Recognition of a bacterial antitoxin by an antibody Fv

The target is the antitoxin subunit of a bacterial toxin-antitoxin system: MLQLIDIKLEIDRHIKRIEAILPDIQNWLPLQKEDLDDTEKVKTIDSFIYRFTKIQDKMGEKLFPAVLKEFQEYKPNMPLIDVLNKLEKFELIDNVDMWIDFRKLRNNLTHDYPDNEAEIIETINLSITTYFKMKNIYLKMLNATGVY

The starting Fv, with heavy (HC) and light (LC) chains each numbered sequentially: VH: DVQLQESGPSLVKPSQTLSLTCSVTGDSITGRAISWIRKFPGNRLEYMGYVFSEDLKSYNPSLKSRISITRDTSKNQYYLDLNSVTTEDTATYYCANSLGVYWGQGTLVTVSA VL: DIVLTQSPATLSVTPGNSVSLSCRASQSVELGLHWYQQKSHESPRLLIKYAKIRLSGIPSRFSGSGSGTDFTLSINSVETEDFGMYFCQQGVSYPDTFGGGTKLEIK

Predicted complex (target, then binder):
């Protein structure tokens, strides 16, 4: 319980900051190559990428194991795939493949390909939608463990 | 100008695999994502899934066991395969870009004995 | 799954008059609600993203409002080209879902 509360405070900080900038980004969608020439847009996009990445990492690395501990289902050194399979069994994630896809998207956001501006732009555009799906999972897990 | 166009058979028998192609002109599909959406008789729309790359794709859970969405960047095409179809899979099938700004014209597929 | 309920199912209007189309979600989608138009024999066209942001090239007579569970698409001074189907769609909760649609027809 105390570990879960600390994890929640960390994730909520990133959510608060991402949602402060999200209306601006939503206004710009779909992003175009020319948007990458606008310094203020790039600063805002970079903040989104940073916060998105931090939320996803904290959920996978800290929140998911902590939720299983609350259900007395976590074992030391449990592989991530086993953690995800149990969370799916508890209906806290829709399926394991969905979370794996979120991680692949997160990895694409940090990938540096100067010759693939179209791919970078598409990854950012898709990540805006994915953020809401990730937040929905987060809120379900807080509800399931009684952490408001 | 980006254009998407669906193609494939207009009639498929029950238990067979429905296979459709989305051909893209006016832009490369490398680094792009597309979605498949279908419209049933009676105007109900269903989001089927998307593909961004071979390693990054997502499917509607109601279709998960039967659906495959793939691409061939050398042909600038996306593909939809839906296995074990029934008459309930009769619909107009669309491909659209990930934000829903560009849509194909749609192709009607009828599943009938 | 989030159910999106659109009302009315059919809306008859004389060109020049204004209308409002309703979309209600079974649980909050915050601002993650989008509006499409589909005319006969055409593909859907995205009009409004994130409840209230009009896409480039969409006439200013279209506007969106609402948040959470209740959303409205407004068309001020309907033109003859506006008749057709209107759908709402959410992408906040897995899987993505569409509303059942509102048919806008000439009175």
């Amino acid at each position: 319980m105390l570990q879960l509360i600390d994890i929640k405070l960390e994730i909520d900080r990133h959510i608060k900051r991402i949602e402060a900038i999200l209306p601006d980004i939503q206004n710009w969608l779909p992003l175009q190559k020319e948007d990458l020439d606008d310094t203020e847009k790039v600063k805002t996009i970079d903040s989104f990428i940073y916060r998105f990445t931090k939320i996803q990492d904290k959920m996978g690395e800290k929140l998911f194991p902590a939720v299983l501990k609350e259900f007395q289902e976590y074992k030391p050194n449990m592989p991530l795939i086993d953690v995800l399979n149990k969370l799916e069994k508890f209906e806290l994630i829709d399926n394991v493949d969905m979370w794996i896809d979120f991680r692949k998207l997160r990895n694409n956001l940090t990938h540096d390909y100067p010759d693939n501006e179209a791919e970078i732009i598409e990854t950012i555009n898709l990540s805006i939608t994915t953020y809401f799906k990730m937040k929905n999972i987060y809120l379900k897990m807080l509800n399931a463990t009684g952490v408001y | 100008d980006v254009q998407l166009q669906e193609s494939g058979p207009s009639l498929v028998k029950p238990s067979q695999t429905l296979s459709l192609t989305c051909s893209v002109t006016g832009d490369s599909i490398t680094g792009r994502a597309i979605s498949w959406i279908r419209k049933f008789p009676g105007n109900r729309l269903e989001y089927m899934g998307y593909v961004f790359s071979e390693d990054l794709k997502s499917y509607n859970p109601s279709l998960k066991s039967r659906i495959s969405i793939t691409r061939d960047t050398s042909k600038n095409q996306y593909y939809l395969d839906l296995n074990s179809v029934t008459t309930e899979d009769t619909a107009t099938y669309y491909c659209a870009n990930s934000l829903g700004v560009y849509w194909g014209q749609g192709t009607l597929v009828t599943v009938s004995a | 799954d989030i159910v999106l309920t659109q009302s009315p199912a059919t809306l008859s209007v004389t060109p020049g008059n204004s209308v409002s189309l309703s979309c209600r979600a079974s649980q909050s989608v915050e601002l993650g609600l989008h509006w499409y138009q589909q005319k006969s024999h055409e593909s859907p066209r995205l009009l409004i993203k994130y409840a209230k942001i009009r896409l480039s090239g969409i006439p200013s007579r279209f506007s969106g409002s609402g948040s959470g569970t209740d959303f409205t698409l407004s068309i001020n001074s309907v033109e003859t080209e506006d008749f057709g189907m209107y759908f709402c769609q959410q992408g906040v909760s897995y899987p993505d879902t569409f509303g059942g649609g509102t048919k806008l027809e000439i009175k």

All structures and binding effects described here are computed predictions, not experimental measurements.

The first step combines HC Leu56Ile with HC Leu99His, and predicted affinity is essentially unchanged. The isoleucine keeps target Leu105 and trades Asp101 for Lys104. The histidine still rests against target Pro30 and Asn125 and adds a hydrogen bond to Glu122, without net benefit for the pair. The starting Fv remains the template, the best design so far, on which each step builds.

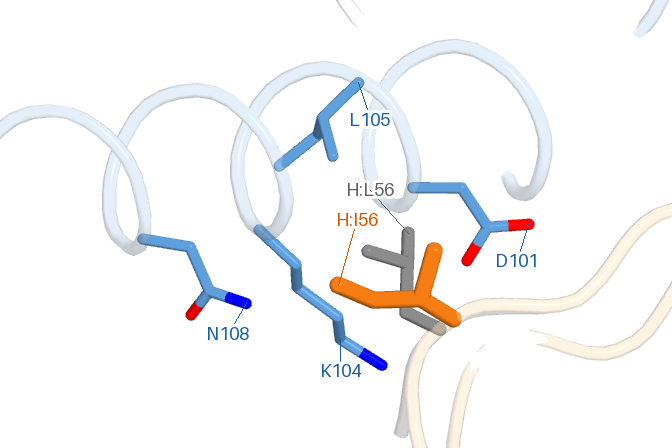
HC Leu56Ile beside target Asp101, Lys104 and Leu105, with the old side chain gray, the new one orange and target residues blue. Throughout, dashed lines are the polar contacts of just the one model drawn; the text follows the consensus of the predictions, so the two can differ.

HC Phe52Leu with LC Tyr94Lys is predicted to impair binding severely. In the template, the phenylalanine lies against target Glu122 and Thr123, and the tyrosine against target Asp94 and Met98. The variant cannot be placed reliably, so any explanation, such as lost aromatic packing or a new positive charge near target Lys133, is conjecture.

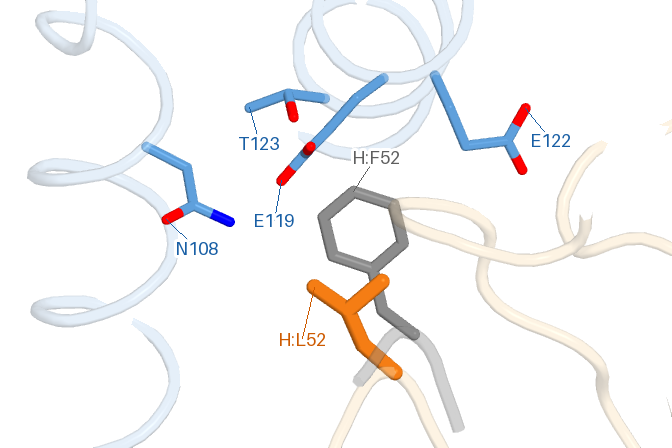
HC Phe52Leu, superimposed on the template's pose, with target Glu119, Glu122 and Thr123.

For HC Ser98His with LC Lys49Trp, the predicted effect is strongly negative. The serine hydrogen-bonds to target Glu122, and the lysine, a framework residue, to the target backbone at Gln26 and Leu29. Bulky rings may be unable to reproduce these bonds, but there is no dependable model of the variant complex to confirm this.

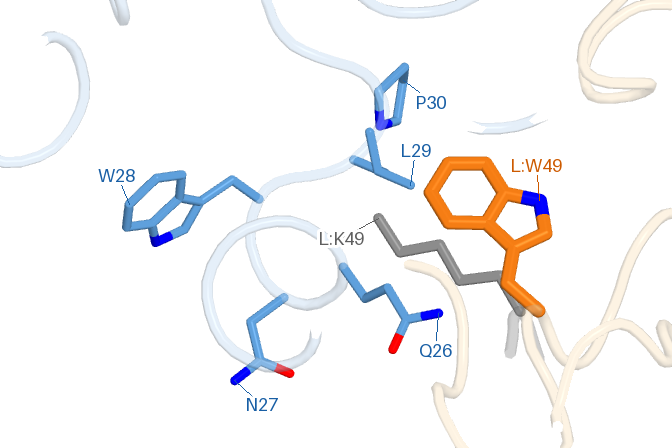
LC Lys49Trp alongside the target segment from Gln26 to Pro30.

Pairing HC Gly31Phe with LC Ile53His gives lower predicted affinity. The glycine only grazes target Ala118, Glu119 and Glu122, while the isoleucine leans on target Gln26 and Asn27. Where the new rings would sit is uncertain, and neither substitution is kept.

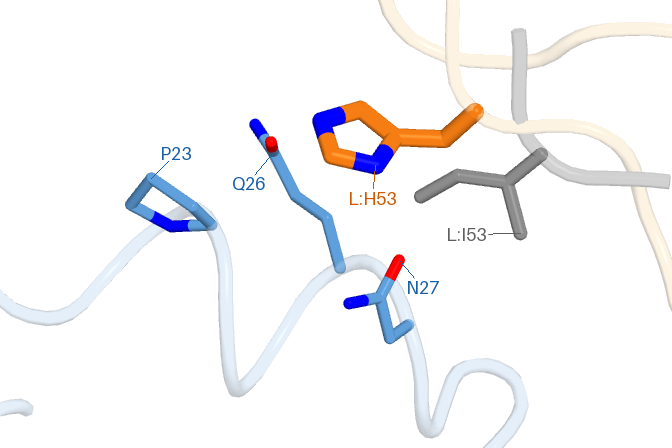
LC Ile53His near target Pro23, Gln26 and Asn27.

HC Leu56Ile returns with LC Gly32Ala, and predicted affinity is much higher. The isoleucine again shifts from target Asp101 to Lys104. Whereas the glycine has no consistent partner, the alanine's methyl group meets target Phe132. LC Lys49 gains a hydrogen bond to the backbone of target Asn27, although LC Val92 leaves target Phe132 and LC Ser93 loses its bond to target Asn136. The neutral first step suggests that the alanine matters more, but neither substitution is tested alone. This variant becomes the template.

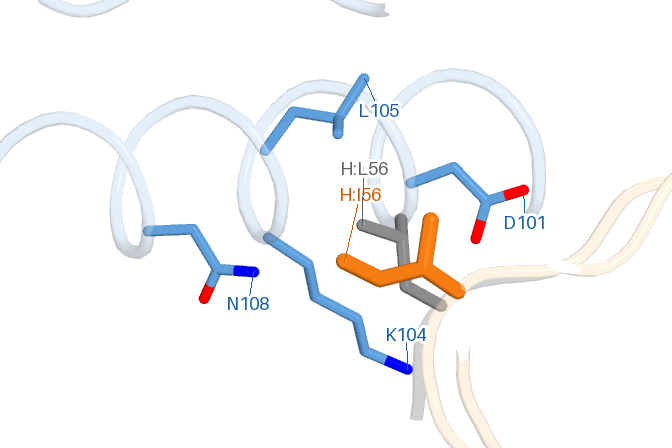
HC Leu56Ile among target Asp101, Lys104, Leu105 and Asn108.

HC Arg32Ile with LC Ile53Gln is predicted to improve binding. HC position 32 stays at the fringe of the interface, near target Glu122. At LC position 53, nonpolar contact gives way to an amide that hydrogen-bonds to target Gln26 and the backbone of Pro23 and Asn27, while LC Lys49 gives up its own bond to that asparagine. Glutamine plausibly suits this polar stretch of helix better. Both substitutions enter the template.

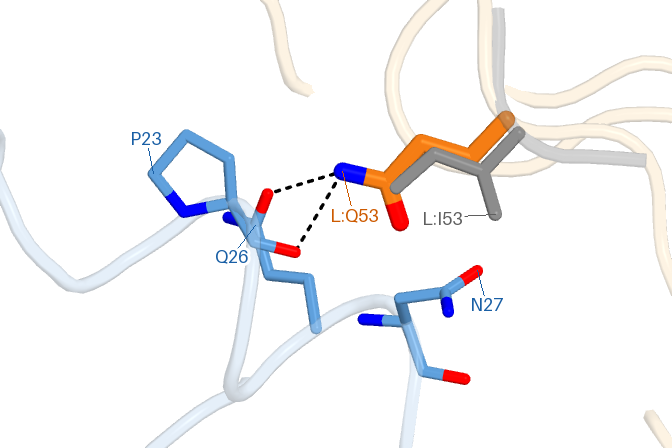
LC Ile53Gln facing target Pro23, Gln26 and Asn27.

With HC Ser98Tyr and HC Leu99His, predicted affinity is much lower. The serine, by now only brushing the target, is replaced by a ring pressed against target Leu126 and Thr129. The histidine bonds to the backbone of target Asn125 but lacks the leucine's contacts with Leu29 and Pro30. Since this histidine appears in the neutral first step, crowding by the tyrosine is the likelier cause, though the template has changed in between.

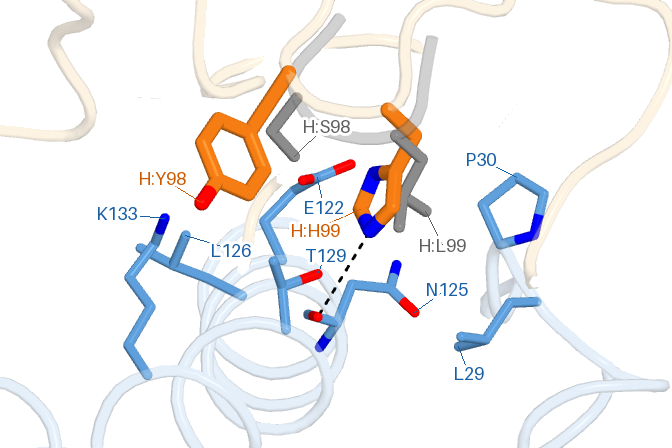
HC Ser98Tyr and HC Leu99His with target Leu29, Pro30, Asn125, Leu126 and Thr129.

The next step introduces LC Glu30Asp and LC Val92Gly, and the predicted effect is positive. The shorter acid keeps the salt bridge to target Lys135, remains near the like charge of Glu19, and now touches Phe132. The glycine exchanges valine's packing against target Phe132 and Asn136 for a main-chain hydrogen bond to Asn136. LC Leu31 also reaches target Phe132, and HC Ile56 target Asn108, while some other HC contacts lapse. Smaller side chains may let the LC settle closer, and the pair is carried forward.

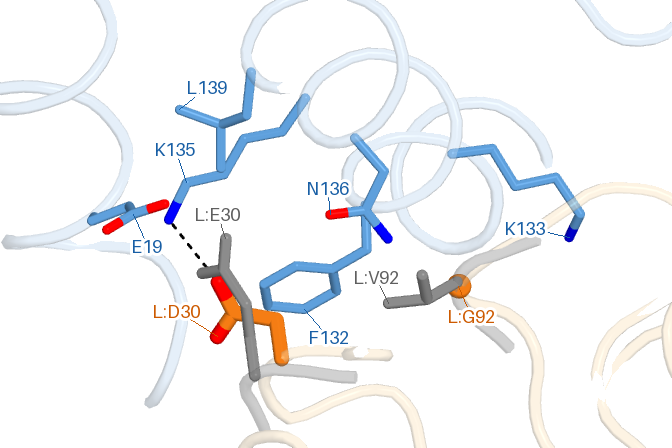
LC Glu30Asp and LC Val92Gly with target Glu19, Phe132, Lys135 and Asn136.

HC Ile32Lys with LC Leu31Asn is predicted to impair binding greatly. The lysine, like the isoleucine, hardly reaches target Glu122. The asparagine abandons target Phe132 to hydrogen-bond with Gln26, which loses its bond to LC Gln53. One reading is that nonpolar cover is sacrificed merely to swap polar partners, a loss that new HC hydrogen bonds do not offset.

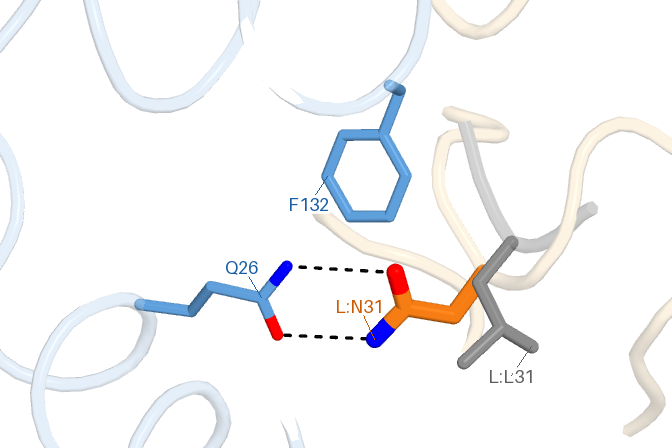
LC Leu31Asn with target Gln26 and Phe132.

For HC Leu99Tyr with LC Tyr94Trp, the predicted effect is negative. The new tyrosine retains target Leu29 and Pro30 but not Asn125 or Thr129, whereas the tryptophan preserves contact with target Met98 and Lys133. HC Ala33 and HC Tyr50 both part from target Leu126, suggesting that the larger rings disturb the neighboring fit.

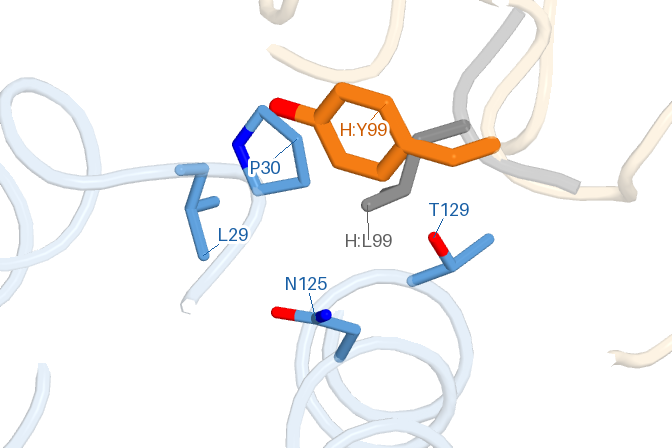
HC Leu99Tyr near target Leu29, Pro30, Asn125 and Thr129.

Combining HC Thr30Leu and HC Phe52Asn makes predicted affinity far lower. The threonine only skims target Ala118, but the phenylalanine spreads across target Glu119, Glu122 and Leu126. Replacing that broad surface with a small amide is the more obvious liability, although the variant yields no trustworthy binding geometry.

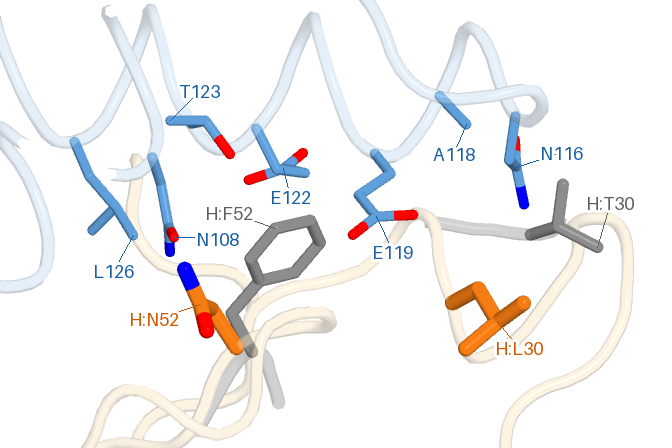
HC Thr30Leu and HC Phe52Asn with target Ala118, Glu119, Glu122 and Leu126.

HC Phe52Asp with HC Leu99Phe also has a large negative predicted effect, and its placement is again unresolved. Judging from the template, the aspartate would face repulsion from target Glu119 and Glu122. The new phenylalanine may also fit poorly in the leucine's place among target Leu29, Pro30, Asn125 and Thr129.

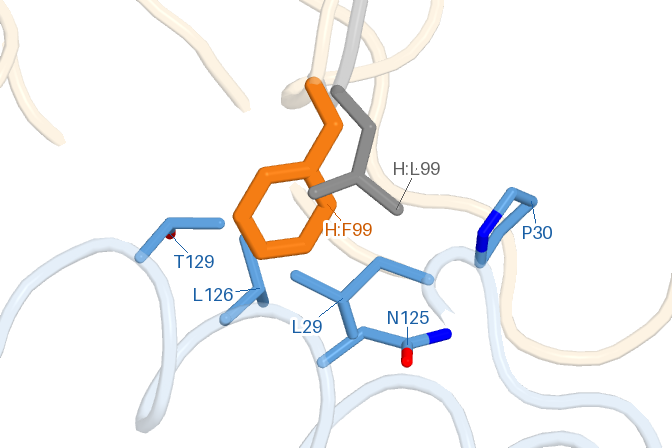
HC Leu99Phe, overlaid on the template's pose, with target Leu29, Pro30, Asn125 and Thr129.

LC Gly92Asp and LC Tyr94Asn together are predicted to impair binding sharply. They put at risk the glycine's main-chain bond to target Asn136 and the tyrosine's packing against target Met98 and Lys133. Without a reliable structure, the contacts cannot show which matters more.

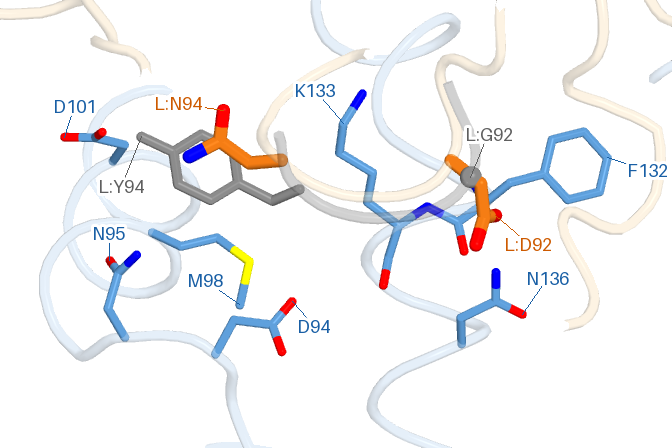
LC Gly92Asp and LC Tyr94Asn, laid onto the template's pose, with target Met98, Lys133 and Asn136.

When HC Leu99Gln accompanies the reversion LC Gly92Val, predicted affinity is lower. The glutamine keeps target Leu29 and bonds to the Asn125 backbone, but gives up Pro30 and Thr129. The valine regains target Phe132 at the expense of the main-chain bond to Asn136, and LC Gln53 loses its bonds to the target backbone. Either substitution could be responsible.

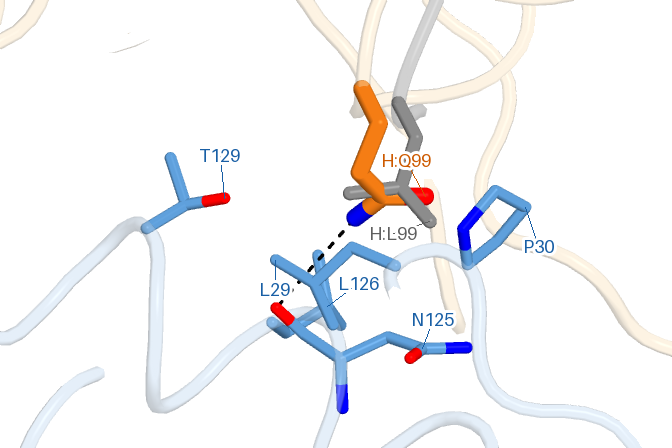
HC Leu99Gln among target Leu29, Pro30, Asn125 and Thr129.

HC Phe52Leu with LC Tyr94Ser leaves predicted affinity about the same, and the template stands. The leucine covers target Glu119, Glu122 and Leu126 as the phenylalanine does, while the serine keeps target Met98 but not Lys133. Neither ring appears indispensable, which points to LC Lys94 as the probable difficulty in the second step, albeit on an earlier template.

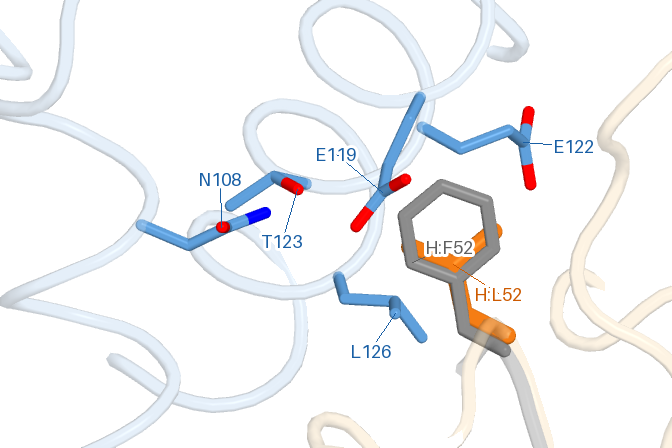
HC Phe52Leu beside target Glu119, Glu122 and Leu126.

For LC Tyr50His with LC Tyr94Gln, the predicted effect is strongly negative. The histidine retains target Gln26 and Phe132, adding a hydrogen bond to the former; the glutamine retains target Met98 and Lys133, adding a main-chain bond to Asp94. These local contacts do not explain the result. Losses elsewhere may contribute, as LC Asp30 leaves target Phe132, HC Leu99 leaves target Thr129, and LC Lys49 releases the backbone of target Leu29.

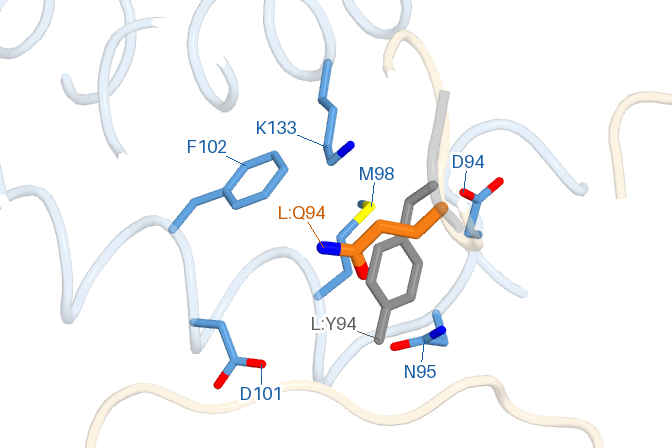
LC Tyr94Gln near target Asp94, Met98 and Lys133.

The best design is therefore the template from the eighth step, with predicted affinity much higher than at the start. It carries HC Arg32Ile and Leu56Ile, and LC Glu30Asp, Gly32Ala, Ile53Gln and Val92Gly: VH: DVQLQESGPSLVKPSQTLSLTCSVTGDSITGIAISWIRKFPGNRLEYMGYVFSEDIKSYNPSLKSRISITRDTSKNQYYLDLNSVTTEDTATYYCANSLGVYWGQGTLVTVSA VL: DIVLTQSPATLSVTPGNSVSLSCRASQSVDLALHWYQQKSHESPRLLIKYAKQRLSGIPSRFSGSGSGTDFTLSINSVETEDFGMYFCQQGGSYPDTFGGGTKLEIK

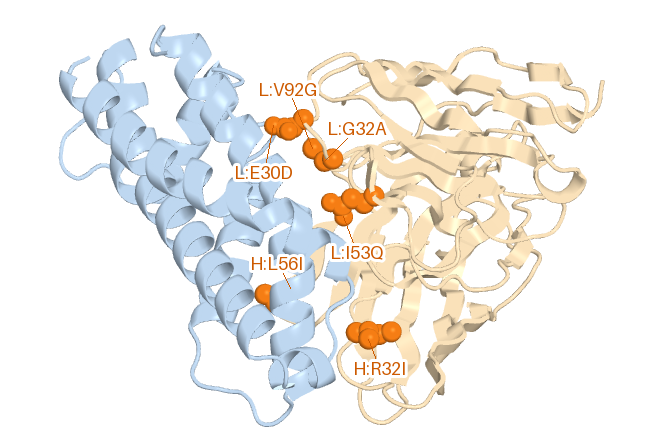
The whole final complex, with the target pale blue, the binder pale orange and side chains that differ from the start as orange spheres.

The predictions favor a binder that surrounds target Phe132 closely, using LC Leu31, Ala32 and Tyr50, with compact residues at LC positions 30 and 92. Polar groups border this patch: LC Lys49 and Gln53 hydrogen-bond to the target backbone between Pro23 and Leu29, while LC Asp30 and Asp96 pair with target Lys135 and Lys133, respectively. On the HC, the favored residues are nonpolar: phenylalanine or leucine at 52 over target Glu122 and Leu126, an aliphatic side chain at 56 against target Leu105, and leucine at 99 spanning target Pro30 and Thr129.

The predictions disfavor variants with bulky rings at HC 98 or LC 49, large aromatics at HC 99, small polar residues at HC 52 or LC 31, or lysine at LC 94, although all these lessons rest on paired substitutions. Added hydrogen bonds are not expected to help when they cost established packing on the target's nonpolar surface.